# Reading the interface of a minibinder against a bacterial Fe-S oxidoreductase

The target is a bacterial Fe-S oxidoreductase, or possibly one domain of it. Its binding site spreads across helices, strands and loops, mixing nonpolar patches with charged side chains and exposed backbone.

Target sequence: MTTMQTTCKKCGNCCRKGGPALHSQDLQLIRDGKIPVSALITIRKGELAHNPVSGNIQPVAVELVKIIGAGRQWDCCYYDETTGCTIYDHRPHSCRVLKCWDTEEILALVEKDTLSRFDILEADDPLIPVIREHERICPYDDLQDIQANLGRLSEKRKRELEKRVRDDLRFRTRIIADYQLQLSKELFCFGRPFFQLLQALGIRITESQDGVKLKWE

The binder has 64 residues, forming an opening loop, two helices and a tail.

Starting sequence: MTEEELKGLSPRAKKIFRELDEEEKKFKEAYRKAKGELSMEQVEFMLVKILLKFFPGLSKGISF

All structures and outcomes here are computed rather than measured, so real binding may differ. Each mutant is built on the running best, initially the starting design, and compared with it. Mutations always refer to the binder.

## G8S and S63V

Problem: What follows from G8S in the opening loop and S63V in the tail?

Solution: Predicted affinity is about the same, and neither mutation is kept. Positions 8 and 63 still hydrogen-bond to target T86 and K66, respectively. Both use their backbone, which may explain the tolerance. Valine adds contact with target P52, without evident benefit.

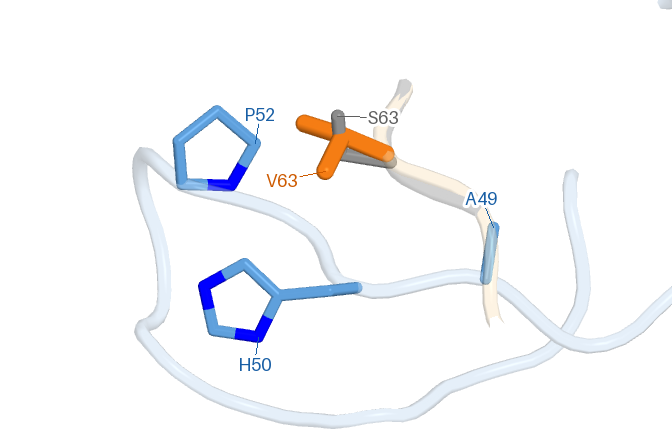
S63V beside target A49, H50 and P52, with the old side chain gray, the new one orange and target residues blue. Throughout, dashed lines are the polar contacts of just the one model drawn; the discussion ignores those that don't recur across predictions.

## S10L and F64S

Problem: How does the design fare with S10L before the first helix and F64S at the tail's tip?

Solution: The modelled interface deteriorates, so both are dropped. Leucine gains packing but loses serine's hydrogen bonds to the backbone of target C77 and Y79. S64 bonds to target E111 but vacates the ring's broad patch, including V60 and V110. Either loss could be responsible.

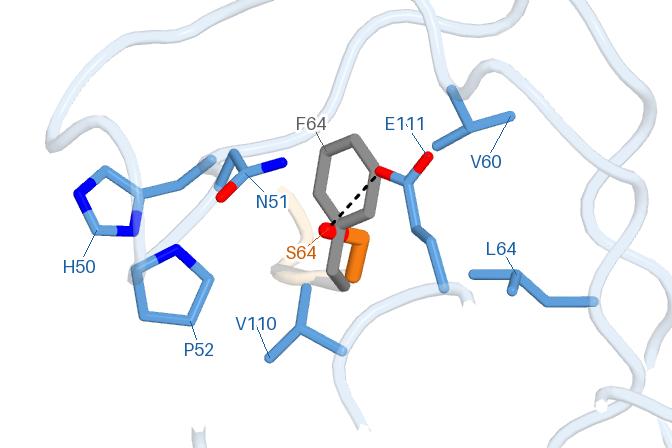
F64S among target H50, N51, V60, V110 and E111.

## P11D and Y31F

Problem: Do P11D and Y31F, at opposite ends of the first helix, matter?

Solution: The predicted effect is neutral, leaving the running best in place. Aspartate only grazes target D80, where proline rests. Without tyrosine's hydroxyl, F31 cannot hydrogen-bond to target D178, yet its ring still lies against T173, A177 and D178. That bond appears dispensable.

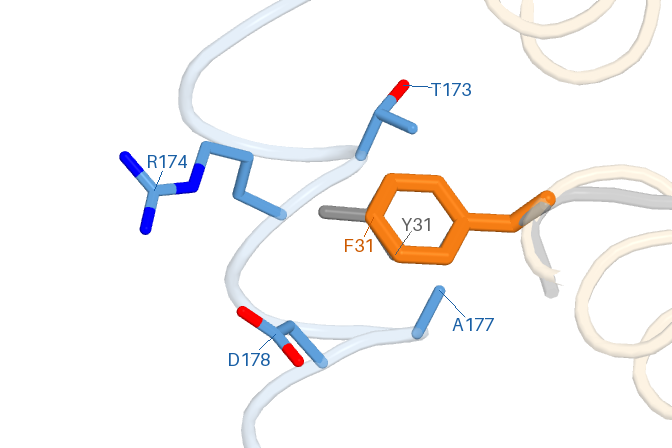
Y31F beside target T173, R174, A177 and D178.

## R12K and I62V

Problem: What about R12K in the first helix with I62V in the tail?

Solution: The modelled interface is comparable, and neither is adopted. Lysine trades arginine's hydrogen bonds to the target backbone for a salt bridge with D75. The shorter valine loses target I43 but keeps A49, R192 and the backbone pairing with H50, perhaps enough to hold the tail.

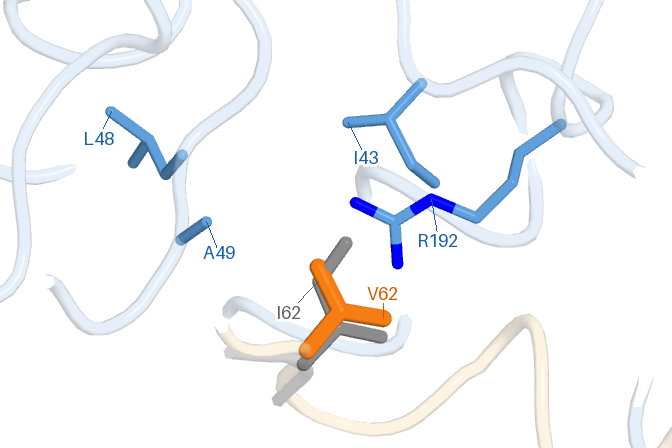
I62V near target I43, L48, A49 and R192.

## I16W and F45K

Problem: Suppose the first helix takes I16W and the second F45K. What happens?

Solution: Predicted affinity hardly moves, so the starting design stays. Tryptophan extends beyond target A70 to G71 and R72. Lysine gives up the ring's packing against target T206 and V212 but hydrogen-bonds to the S208 backbone. The mutations may each be neutral, or may cancel.

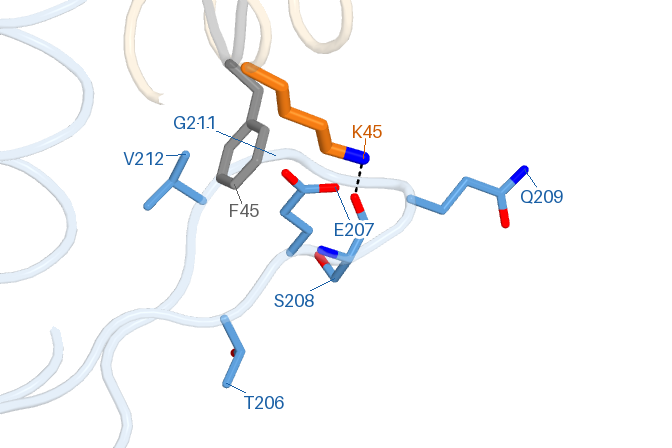
F45K beside target T206, E207, S208, G211 and V212.

## L9R and F64V

Problem: Where do L9R in the opening loop and F64V in the tail lead?

Solution: There is no clear predicted gain or loss, and neither is retained. Arginine preserves packing against target C77 and Y78 and adds a hydrogen bond to S38. Valine covers less than phenylalanine but meets target N51, L64 and E111. A ring therefore seems optional here, at least alongside L9R.

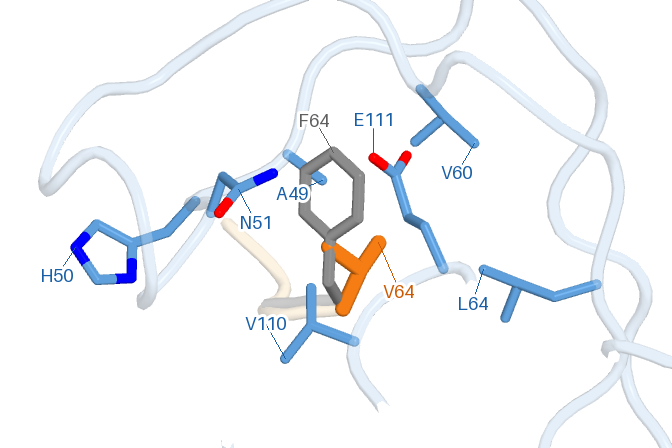
F64V among target H50, N51, L64 and E111.

## L9M and F17Y

Problem: What comes of pairing L9M with F17Y in the first helix?

Solution: The prediction is essentially level, and the running best stands. Flexible methionine keeps leucine's partners and also reaches target A39. Tyrosine leaves target S184 for A70 and hydrogen-bonds to the G69 backbone. A new hydrogen bond need not bring a net advantage.

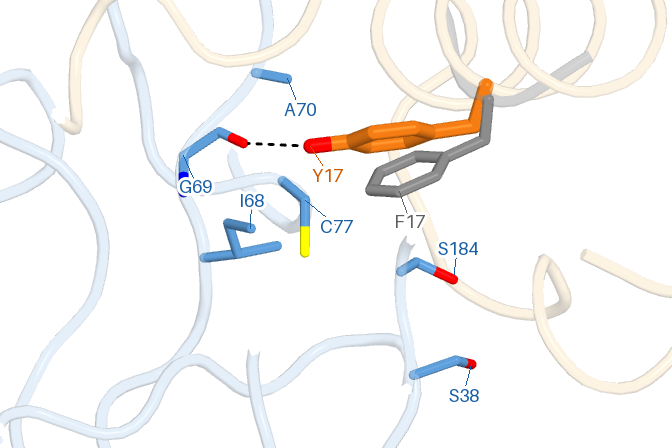
F17Y near target G69, A70 and S184.

## L9M and F45M

Problem: And if L9M comes with F45M in the second helix?

Solution: Predicted affinity is similar, so both are set aside. M9 again adds target A39. M45 keeps target E207 but loses T206 and V212, while binder K49 forms a salt bridge with target E207, possibly compensating for the reduced packing.

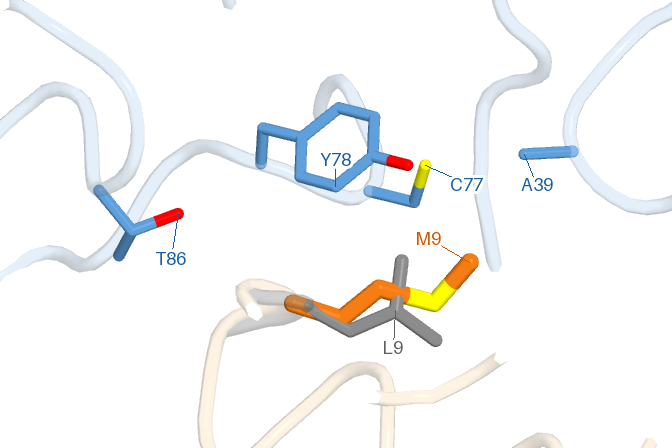
L9M beside target A39, C77, Y78 and T86.

## F27L and E44L

Problem: What is the effect of a new leucine in each helix, through F27L and E44L?

Solution: The modelled interface improves, and this mutant becomes the running best. L27 keeps target I176 while losing T173. L44 gives up glutamate's salt bridge with target R170 but still packs against L169 and R170. Leucine may better suit a surface made of leucine and arginine's hydrocarbon stem, since no charge has to shed water. Neither mutation is isolated, so the credit goes to the pair.

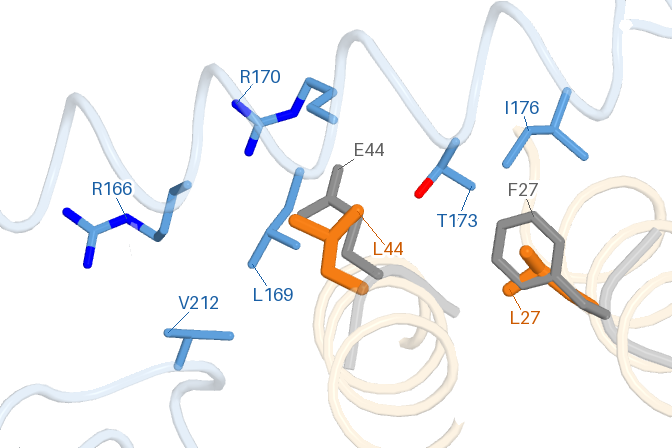
E44L and F27L against target L169, R170, T173 and I176.

## L20F and L52I

Problem: How does this design respond to L20F in the first helix and L52I in the second?

Solution: Predicted affinity is lower, and the pair is discarded. Phenylalanine keeps target L183 and adds S184, while isoleucine still meets target F195. These local contacts do not explain the decline. Elsewhere, binder E5 and K28 lose hydrogen bonds to target Q182 and Q180, suggesting that the altered shapes shift the fit.

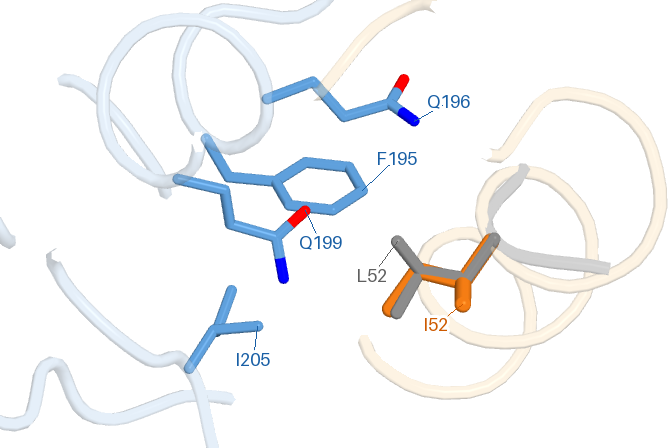
L52I near target F195, Q196, Q199 and I205.

## L20M and L44F

Problem: What should we expect from L20M and L44F, one in each helix?

Solution: The predicted effect is negative, so both leucines stay. Methionine adds target S184 to L183, and phenylalanine adds target T173 to L169 and R170. However, binder E41 loses its salt bridge with target R170, and binder L58 loses target W74. Larger side chains may gain local contact at a cost elsewhere.

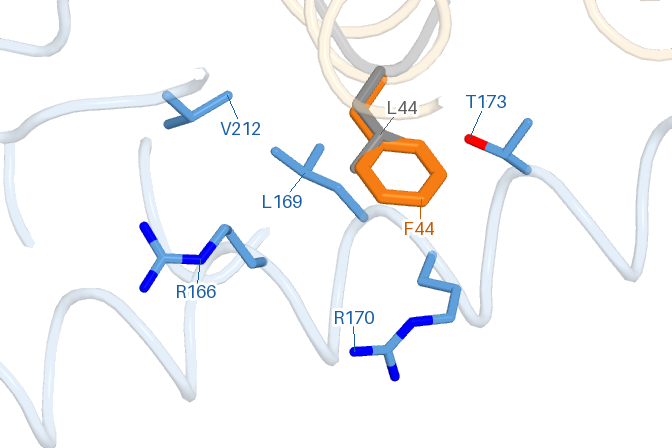
L44F beside target R166, L169, R170 and T173.

## K28R and E41N

Problem: How do K28R in the first helix and E41N early in the second play out?

Solution: Predicted affinity is higher, and both join the running best. Arginine keeps lysine's packing against target I176 and A177, replacing a hydrogen bond to Q180 with bonds to the I176 and L181 backbone. Its branched head is well suited to bridging carbonyls. Asparagine exchanges the salt bridge with target R170 for a bond to the Q209 backbone. Either change, or both, may supply the benefit.

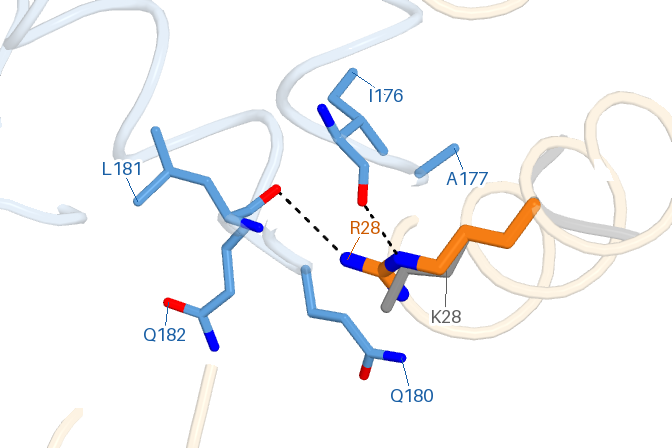
K28R among target I176, A177, Q180 and L181.

## V48R and L51F

Problem: What happens with V48R and L51F, a turn apart on the second helix?

Solution: The pair is expected to hurt and is not kept. Arginine forms a salt bridge with target E186 but loses valine's contacts with F195 and I205. Phenylalanine keeps target L183 while leaving P193 and F195. The ion pair probably cannot repay the loss of this hydrophobic packing.

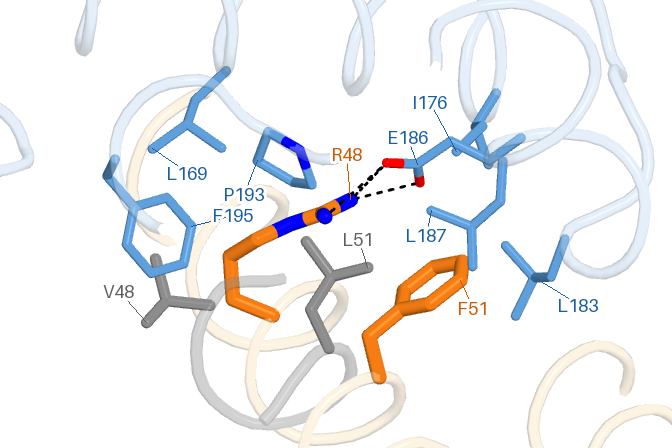
L51F and V48R near target L169, L183, E186, P193 and F195.

## G8S and N41Y

Problem: What does G8S do in company with N41Y?

Solution: The result is a predicted loss, leaving the running best unchanged. S8 retains the backbone bond to target T86 and adds contact with Y78. Tyrosine stays against target D210 and G211 but loses asparagine's bond to Q209. Since G8S is tolerated alongside S63V, N41Y is the likelier cause.

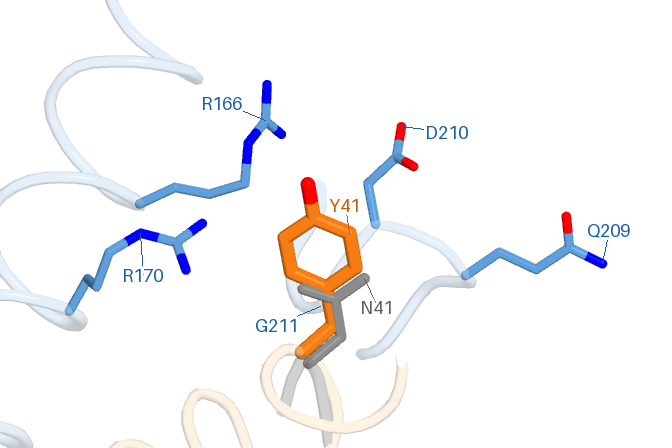
N41Y beside target R170, Q209, D210 and G211.

## F45W and L51I

Problem: Do F45W and L51I in the second helix shift the balance?

Solution: The modelled interface holds steady, and neither is carried forward. Tryptophan adds contact with target I205 and a hydrogen bond to E207. Isoleucine, unlike phenylalanine at 51, preserves target P193 and F195, and also reaches Q196. Keeping that packing may matter more than extending it.

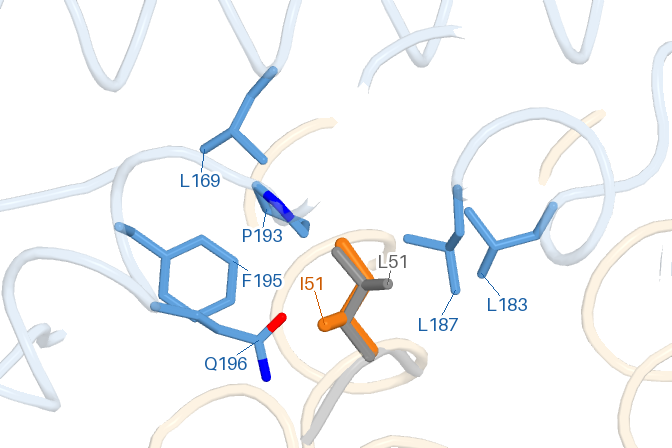
L51I among target L183, P193, F195 and Q196.

## L20P and L52A

Problem: What results from L20P in the first helix and L52A in the second?

Solution: The modelled interface deteriorates, and both are rejected. Proline scarcely reaches target L183, and alanine loses F195 without finding a lasting partner. Proline also lacks the amide hydrogen that helical bonding needs, so strain may compound the missing packing.

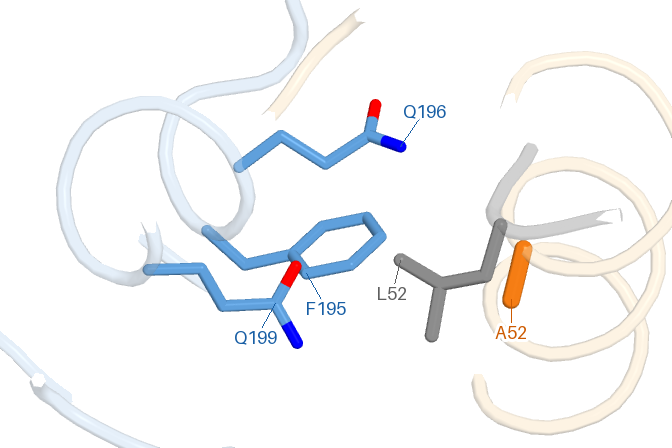
L52A near target F195, Q196 and Q199.

## F45M and I62V

Problem: How do F45M and I62V behave together?

Solution: Predicted affinity is little changed, so the running best remains. Methionine keeps target E207 and V212 but loses T206, and binder K49 again pairs with target E207. Valine again loses target I43 while preserving the backbone bond to H50. Both positions seem to accept smaller nonpolar residues.

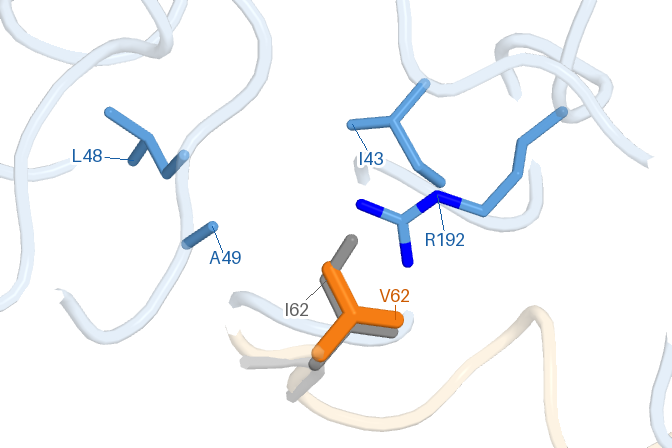
I62V beside target I43, L48, A49 and R192.

## What the target wants

The overall best design carries F27L, K28R, E41N and E44L. Its interface is confidently modelled and predicted to be far better than the starting one.

Final sequence: MTEEELKGLSPRAKKIFRELDEEEKKLREAYRKAKGELSMNQVLFMLVKILLKFFPGLSKGISF

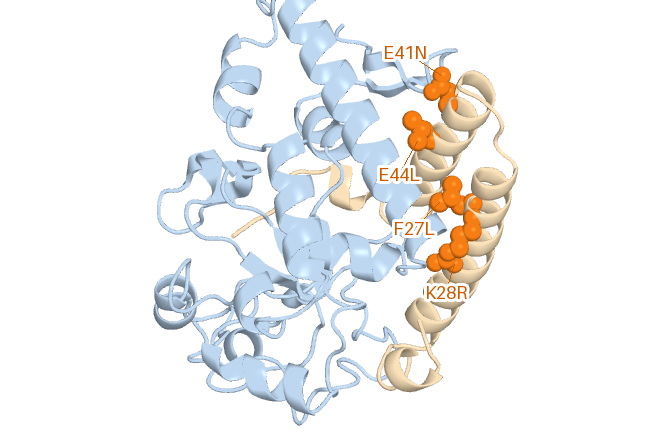
The final complex, with the target pale blue, the binder pale orange and side chains that differ from the start as orange spheres.

The predictions favor a moderately sized aliphatic face against the target's helices. Binder L20 meets target L183, binder L27 meets target I176, and binder L44 lies against target L169 and R170. Binder V48, L51 and L52 gather around target F195, with isoleucine tolerated at 51. Beside this face, they favor polar side chains that reach the target backbone: arginine at 28 for target I176 and L181, and asparagine at 41 for target Q209.

The binder's loops contribute backbone pairing, from S10 to target C77 and from positions 62 and 64 to target H50. Those tail positions accept valine, while helical position 45 accepts aromatic, flexible or positively charged residues.

The predictions disfavor mutants that strip packing from target F195, replace binder L20, put aromatic rings at binder positions 41, 44 or 51, or combine S10L with F64S. Because every mutation comes with a partner, these preferences for individual positions remain inferences.